Substitutions in a minibinder against a Vagococcus thioesterase-like protein

The target is a fluoroacetyl-CoA-specific thioesterase-like domain-containing protein from Vagococcus.

Target sequence: MYEKEFLVMDTMTAKVMGSGDLPVLATPSLIAAVEETCRDFMKQRLSQEQTSVGVSISCQHLHPTGIGQSFVVKIIEKKFEKRKSEYIFEVADKRTKIAEGTHIRVIVNRQRFMKNLEN

Starting binder sequence: GLTERQQWELHQIEMAYLLELFNEAFEEAGGDDDEEIEDQIDARMPRFRERMAAARAALEAQN

The predicted pose of the binder on its target:
């Protein structure tokens, strides 16, 4: 099981992000942590010429987490099909599961993908 | 530029357009040949760039 721990910083809150009024972990910030965790897992399987890009995420954010608290993103299941990978994830803070969902990433050639964006 | 909320919105749009691009590229390539897949991705990137530029411009116009 692959997992990664994060600390809720004030810059990650709904109040600062503008997605809500409260100083609690914003859903966009939680989703970014999920993407980072899946990206880091996939990175270990890729050649130097490859990277992955996120193309889909579905997330239910179930419970709030405050500044100074930690949360852990866990990859529960992984499914690989050609150039796509699908991850089922759960996120928990110290007290409870706070989120769950799915994420899809696609493997691309790093240089060709970046060259196309610049041109 | 864009606010942090708008950058998040643009990221969601980017993912949707990339998913569409990759699904079309994989369908056209038809197989597991890495070079053929990369060629199909390359062919679709100009439209993707145009769509992203339009999306960014639309968000910036809200400010």
């Amino acid at each position: 099981m692959y997992e990664k721990e994060f600390l809720v910083m004030d810059t990650m809150t709904a109040k600062v992000m503008g997605s809500g009024d409260l100083p609690v972990l914003a859903t966009p910030s939680l989703i970014a942590a999920v993407e980072e965790t899946c990206r880091d897992f996939m990175k270990q399987r890729l050649s130097q010429e490859q990277t992955s890009v996120g193309v889909s995420i579905s997330c239910q954010h179930l419970h709030p987490t405050g500044i100074g608290q930690s949360f852990v993103v866990k990859i529960i299941e992984k499914k690989f099909e050609k150039r796509k990978s699908e991850y089922i994830f759960e996120v928990a803070d110290k007290r409870t599961k706070i989120a769950e969902g799915t994420h899809i990433r696609v493997i691309v050639n790093r240089q060709r993908f970046m060259k196309n964006l610049e041109n | 530029g864009l606010t942090e909320r708008q950058q998040w919105e643009l990221h969601q749009i980017e993912m949707a357009y990339l998913l569409e691009l990759f699904n079309e590229a994989f369908e056209e390539a038809g197989g597991d040949d890495d070079e053929e897949i990369e060629d199909q991705i390359d062919a679709r990137m100009p439209r993707f760039r145009e769509r992203m530029a339009a999306a960014r411009a639309a968000l910036e116009a809200q400010n």

All structures and binding effects described here are predicted by computation, and none is measured in the laboratory.

Trial 1. Summary for asparagine in place of binder Asp32: a neutral change, by prediction. The loop aspartate rests against target Lys82, whereas the uncharged amide only grazes it, so this contact seems to matter little. The starting design remains the incumbent, the best design so far.

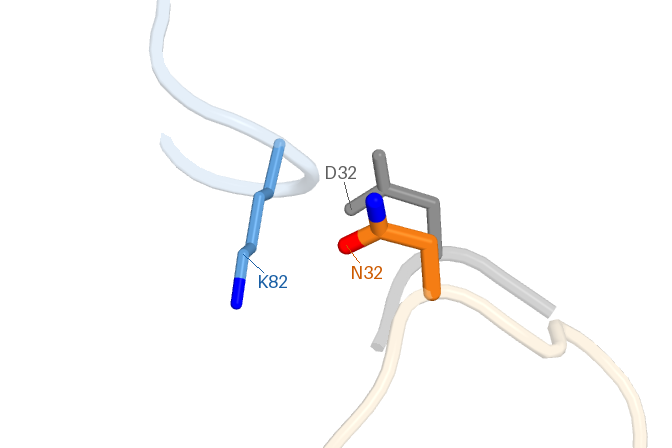
Asparagine in place of Asp32 near target Lys82, with the old side chain gray, the new one orange and target residues blue. Throughout, dashed lines are the polar contacts of just the one model drawn; the text goes by what most predictions agree on, which may be fewer bonds.

Trial 2. Annotation for valine in place of Trp8, asparagine in place of His11, isoleucine in place of Ala16 and serine in place of Met45: predicted to be strongly affinity-reducing. No reliable pose emerges. In the incumbent, Trp8 covers target Pro28, His11 hydrogen-bonds to target Glu35, Ala16 grazes target Val55, and Met45 lies against target Phe113, Asn116 and Leu117. Smaller side chains at 8, 11 and 45 could each forfeit contact, but the cause is not isolated. The set is discarded.

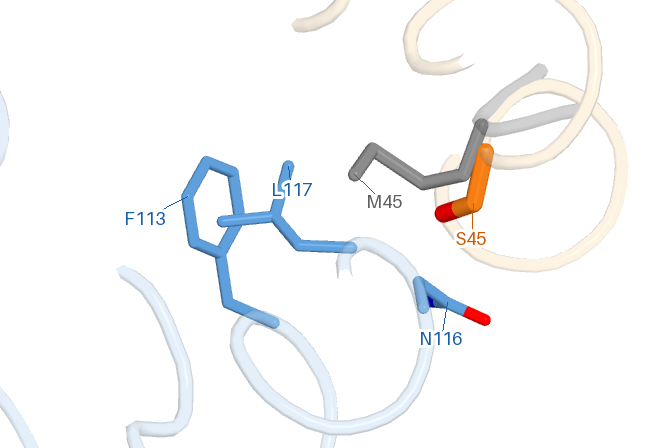
Serine in place of Met45, overlaid on the incumbent's pose beside target Phe113, Asn116 and Leu117.

Trial 3. It is phenylalanine in place of Trp8, with lysine in place of Leu19, that is being evaluated, and the resulting binder is predicted to be far tighter than the incumbent. Phe8 keeps the contact with target Pro28 and adds target Ile31, suggesting that the smaller ring fits this nonpolar patch better. Lys19 meets target Val55 as the leucine does, presumably through its hydrocarbon stem. The credit cannot be divided, and both are carried forward.

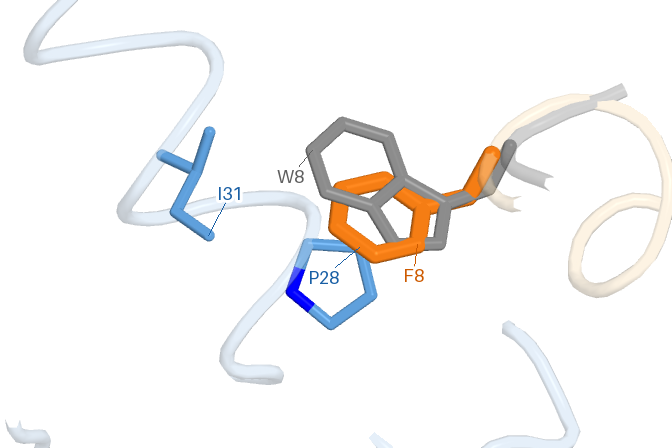
Phenylalanine in place of Trp8, with target Pro28 and Ile31.

Trial 4. Summary for leucine in place of binder Arg5: a predicted improvement. The arginine only brushes target Met17 and Gly18, while the leucine settles against Ser19 in the same loop. A compact, uncharged side chain probably nestles there more readily than a long cation. Leu5 is kept.

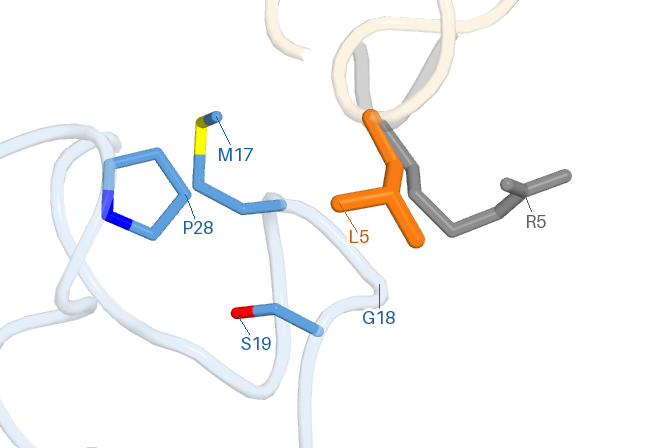
Leucine in place of Arg5, with target Met17, Gly18, Ser19 and Pro28.

Trial 5. Annotation for tyrosine in place of Phe8 and histidine in place of Ile41: sharply affinity-reducing in the prediction. The variant has no dependable pose. A hydroxyl may be unwelcome where Phe8 meets target Pro28 and Ile31. Alternatively, since Ile41 hardly reaches target Arg83, histidine may disturb the binder's own packing. Neither is adopted.

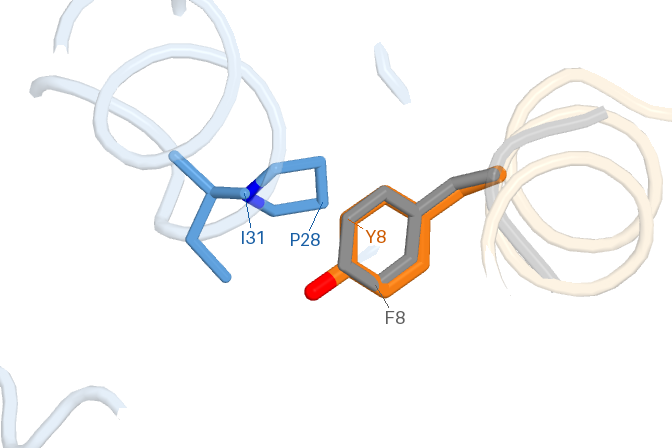
Tyrosine in place of Phe8, overlaid on the incumbent's pose beside target Pro28 and Ile31.

Trial 6. It is glutamate in place of Asp39 that is being evaluated, and the result is expected to bind about as tightly as the incumbent. The longer acid gives up the salt bridge to target Arg112, and target Lys82 loses its bonds to binder Asp34 and the Asp32 backbone. Other binder acids around Arg112 may cushion the change. Asp39 stays.

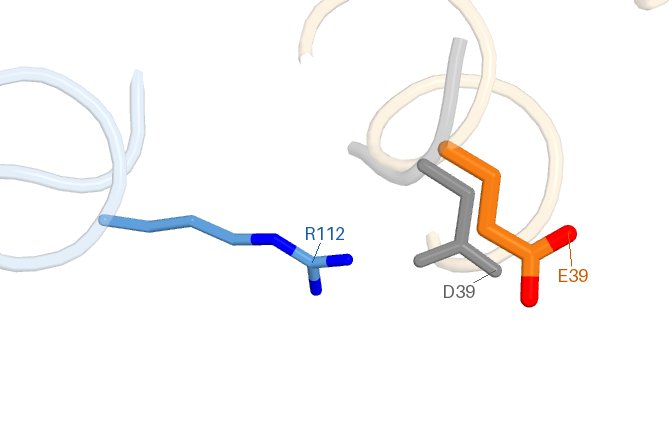
Glutamate in place of Asp39, with target Arg112.

Trial 7. Summary for aspartate in place of Glu38 and phenylalanine in place of Met45: a computed improvement. The shorter acid still pairs with target Arg83 and leans on target Arg112. Phe45 takes over the methionine's contacts with target Phe113, Asn116 and Leu117, while binder Phe48 loses touch with Leu117. A rigid ring may suit this largely hydrophobic helix face, but the contacts do not explain the gain. Both substitutions are carried forward.

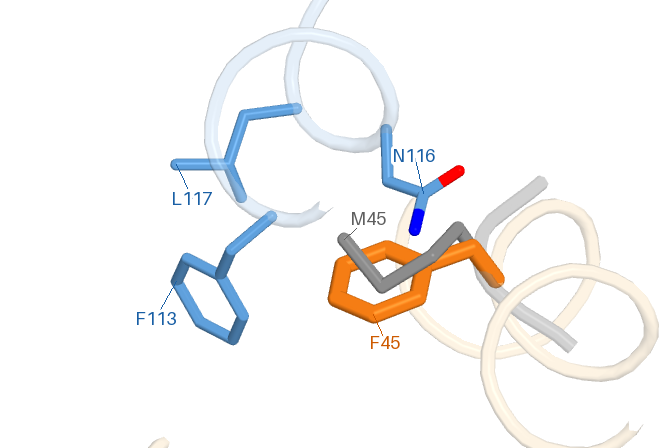
Phenylalanine in place of Met45, with target Phe113, Asn116 and Leu117.

Trial 8. Annotation for tyrosine in place of Phe45: predicted to be severely affinity-reducing. One added hydroxyl leaves the binder without a credible pose. The site formed by target Phe113, Asn116 and Leu117 accepts methionine and phenylalanine, so it plausibly lacks the room or the hydrogen-bond partner that a polar ring tip needs. Phe45 stays.

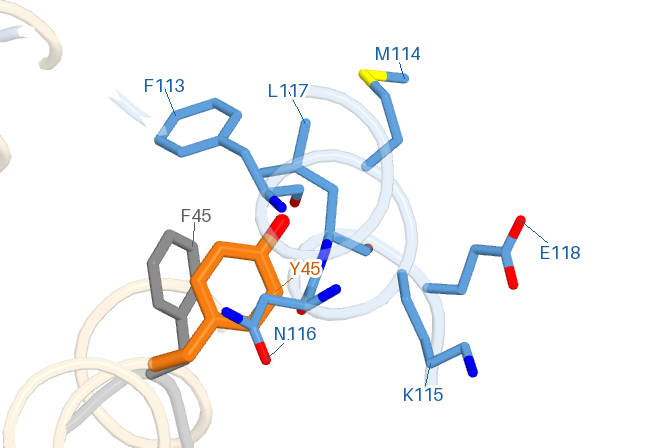
Tyrosine in place of Phe45, overlaid on the incumbent's pose beside target Phe113 through Glu118.

Trial 9. It is aspartate in place of Asn23 that is being evaluated, and the modelled binder is about as tight as the incumbent. A hydrogen bond to target Lys84 becomes a salt bridge. The added attraction may be offset by the cost of drawing a charge away from water. The incumbent stands.

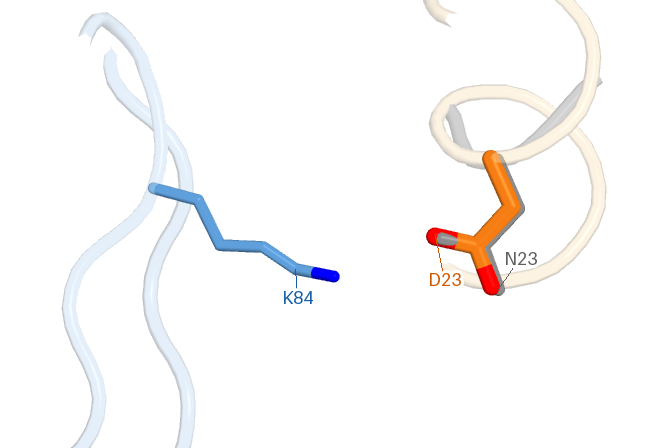
Aspartate in place of Asn23, with target Lys84.

Trial 10. Summary for methionine in place of Glu4 and glutamate in place of Gln62: a neutral change in predicted binding. Either residue at position 4 lies against target Met17, and neither at 62 holds a steady target contact. Binder Asp42 gains packing against target Arg112 without evident benefit. The pair is set aside.

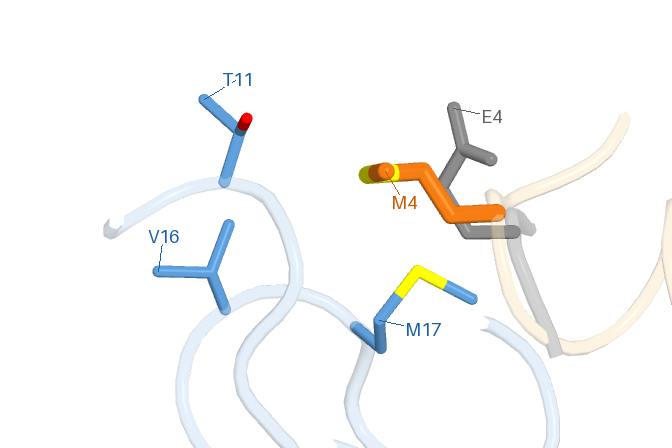
Methionine in place of Glu4, with target Thr11, Val16 and Met17.

Trial 11. Annotation for alanine in place of Glu4, glutamate in place of Leu18, leucine in place of Phe22 and serine in place of Asp34: computed to be strongly affinity-reducing. No trustworthy pose is found. In the incumbent, Leu18 touches target Phe113, and Phe22 spans target Val53, Val55, Val106 and Val108. Adding a charge and removing a ring at this hydrophobic patch is a likely cause, though Glu4's contact with target Met17 and Asp34's salt bridge to target Arg83 are also at stake. All are discarded.

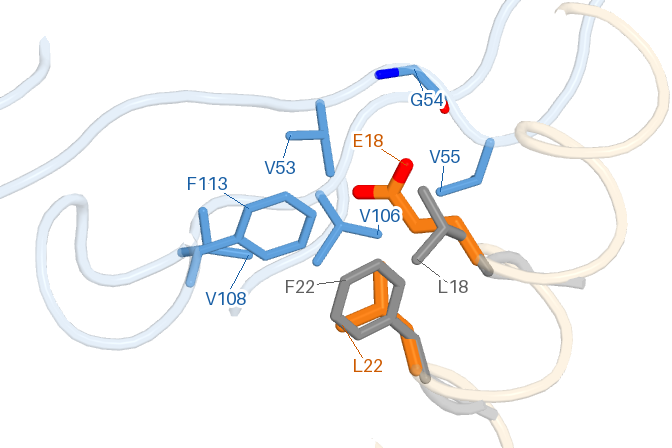
Leucine in place of Phe22 and glutamate in place of Leu18, overlaid on the incumbent's pose beside target Val53, Val55, Val106, Val108 and Phe113.

Trial 12. It is glutamine in place of His11 that is being evaluated, and the resulting binder is predicted to be far looser than the incumbent. Histidine both hydrogen-bonds to target Glu35 and lies against it, while glutamine makes no lasting target contact. An amide can also donate a hydrogen bond, so the ring's shape and rigidity probably matter. His11 is retained.

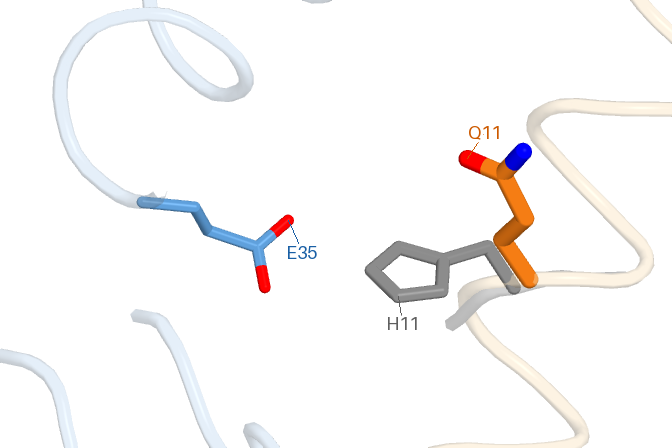
Glutamine in place of His11, with target Glu35.

Trial 13. Summary for glutamine in place of Glu9, serine in place of Ala16, alanine in place of Glu28 and asparagine in place of Asp38: a predicted neutral change. Binder positions 9 and 28 stay clear of the target, and 16 still only skims target Val55. Asn38 replaces the salt bridge to target Arg83 with a hydrogen bond and keeps touching target Arg112, suggesting that its charge is dispensable. Binder Lys19 gains target Ser56, while Phe45 loses target Leu117. The incumbent stands.

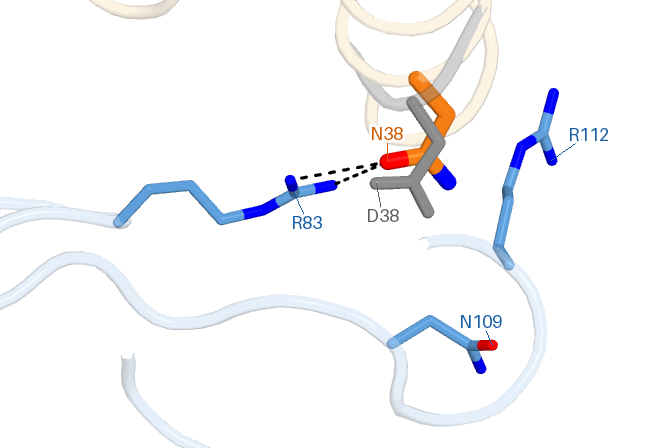
Asparagine in place of Asp38, with target Arg83, Asn109 and Arg112.

Trial 14. Annotation for isoleucine in place of Met15: heavily affinity-reducing, as modelled. Methionine lies along the target strand from Gly54 to Ile57, whereas isoleucine scarcely reaches Val55. Binder His11 also loses its packing against target Glu35, although Phe26 gains target Val106. Hydrophobicity alone appears insufficient, since the shorter, β-branched chain cannot follow the strand. Met15 stays.

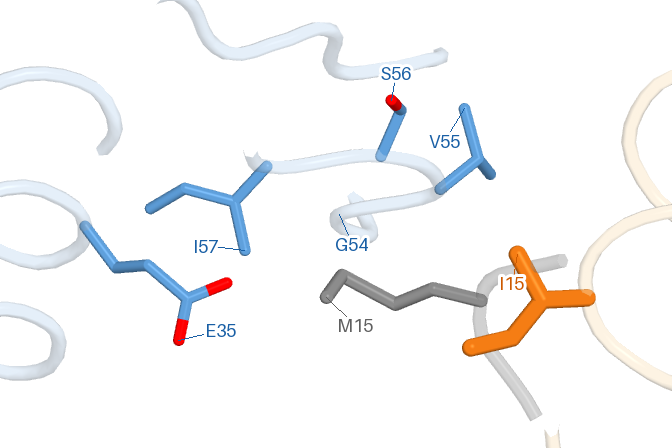
Isoleucine in place of Met15, with target Glu35 and Gly54 through Ile57.

Trial 15. It is methionine in place of Ile37, with lysine in place of Arg51, that is being evaluated, and predicted binding is about as tight as the incumbent's. Met37 rests on target Lys82 and Arg83, which isoleucine only brushes, and binder Phe26 gains target Val106. Position 51 makes no steady contact either way. Extra packing against flexible, charged side chains seems to earn little, and neither substitution is kept.

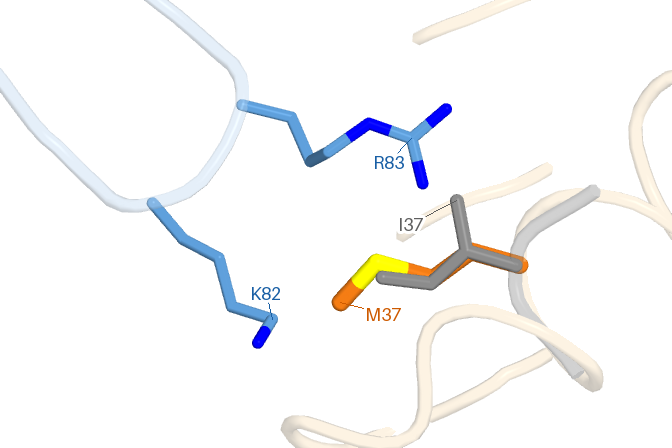
Methionine in place of Ile37, with target Lys82 and Arg83.

Trial 16. Summary for methionine in place of both Glu4 and Gln12, phenylalanine in place of Leu18 and aspartate in place of Asn23: a predicted improvement. Phe18 keeps target Phe113 and extends over Val53, Val55, Val106 and Val108. Binder Phe22 cedes these valines, except Val106, and meets target Arg83 and Lys84. Met12 lies against target Ile57, which glutamine only grazes, and Met4 adds target Val16 to Met17. Asp23 pairs with target Lys84, now close to the like charge of binder Lys19. Since Met4 and Asp23 appear in neutral trials, the new packing at 12 and 18 is the likelier source of the gain, though neither is isolated. All four are carried forward.

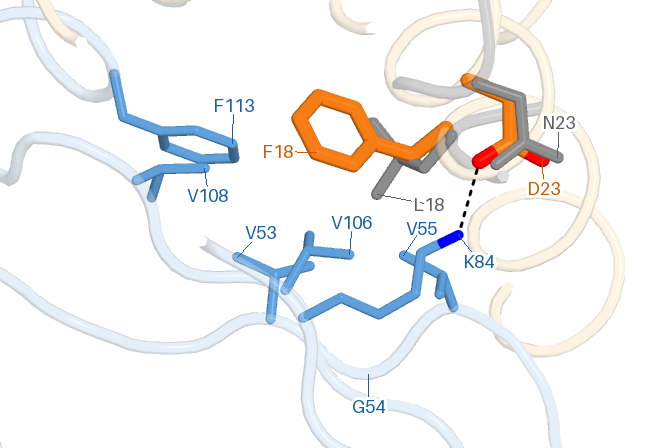
Phenylalanine in place of Leu18 and aspartate in place of Asn23, with target Val53, Val55, Lys84, Val106, Val108 and Phe113.

Trial 17. Annotation for lysine in place of Arg49: affinity-neutral by computation. Arginine hydrogen-bonds to target Asn119 and the backbone of Asn116. Lysine bonds to the backbone of target Asn116, Leu117 and Asn119, so either long cation seems able to cap this helix end. Arg49 stays.

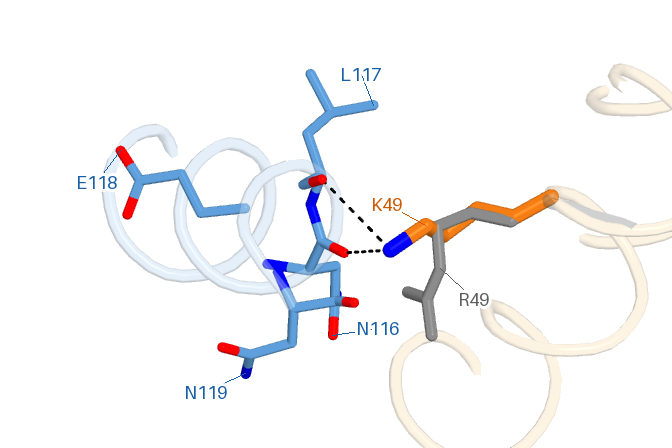
Lysine in place of Arg49, with target Asn116 through Asn119.

Trial 18. It is tyrosine in place of Phe22, with glutamate in place of Asp42, that is being evaluated, and the result is predicted to bind more loosely than the incumbent. Tyr22 keeps target Val106 but loses Arg83 and Lys84. Glu42 preserves the salt bridge to target Arg112 but trades a hydrogen bond to target Asn116 for simple contact. Either loss could be responsible, and a new bond from the binder's Asp32 backbone to target Lys82 does not compensate. Both are rejected.

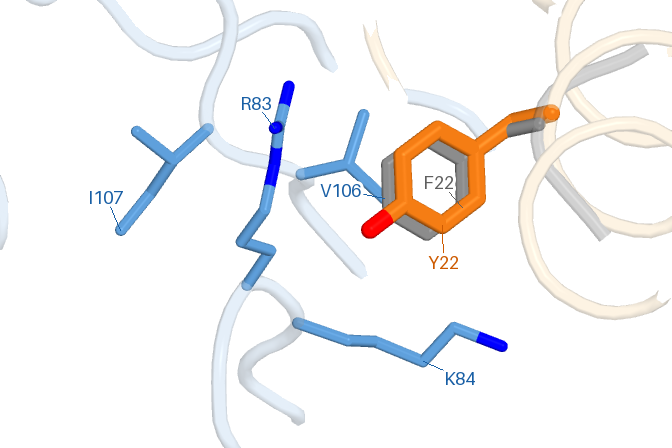
Tyrosine in place of Phe22, with target Arg83, Lys84, Val106 and Ile107.

Trial 19. Summary for glutamate in place of Asp39, on the present incumbent: a predicted neutral change. As in trial 6, the salt bridge to target Arg112 dwindles to a glancing contact, which again suggests that this bridge is expendable. Asp39 stays.

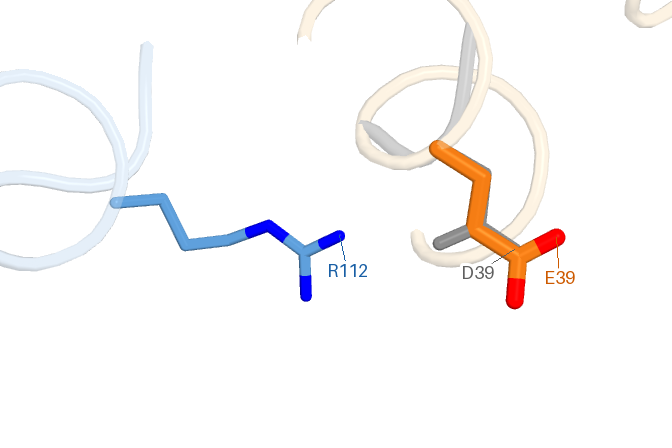
Glutamate in place of Asp39, beside target Arg112.

The best design is that of trial 16, which also carries the substitutions of trials 3, 4 and 7. It has a confidently modelled interface and is predicted to bind far better than the starting design.

Final binder sequence: GLTMLQQFELHMIEMAYFKELFDEAFEEAGGDDDEEIDDQIDARFPRFRERMAAARAALEAQN

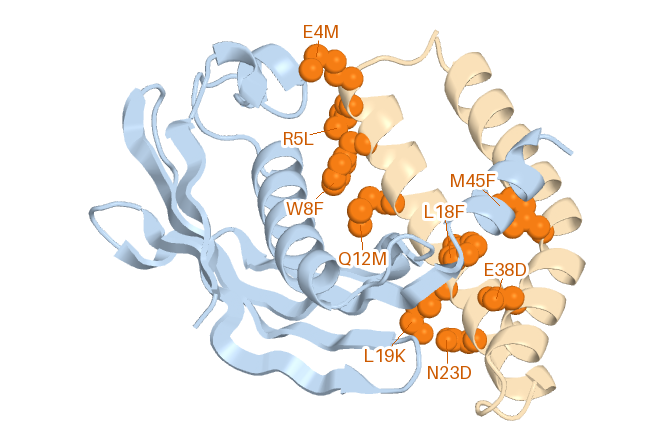
The final complex, with the target pale blue, the binder pale orange and side chains that differ from the start as orange spheres.

The predictions favor closely fitted, mostly nonpolar side chains along the binder's first helix: leucine at 5 against target Ser19, unbranched methionine at 15 along target Gly54 to Ile57, and histidine at 11 as the polar partner of target Glu35. With support from combined substitutions, they also favor phenylalanine at 8 over target Pro28 and Ile31, methionine at 12 against target Ile57, and phenylalanines at 18 and 22 on and beside the target's valine patch. On the second helix, they favor phenylalanine at 45 against target Phe113 and Leu117, with a long cation at 49.

Binder acids at 23, 34, 35, 38, 39 and 42 complement target Lys82, Arg83, Lys84 and Arg112, but the individual salt bridges at 23, 38 and 39 make little predicted difference. The clearest things to avoid are glutamine at 11, isoleucine at 15 and tyrosine at 45. Tyrosine at 8 or 22 and a charge at 18 are also suspect, although each is tested only alongside other substitutions.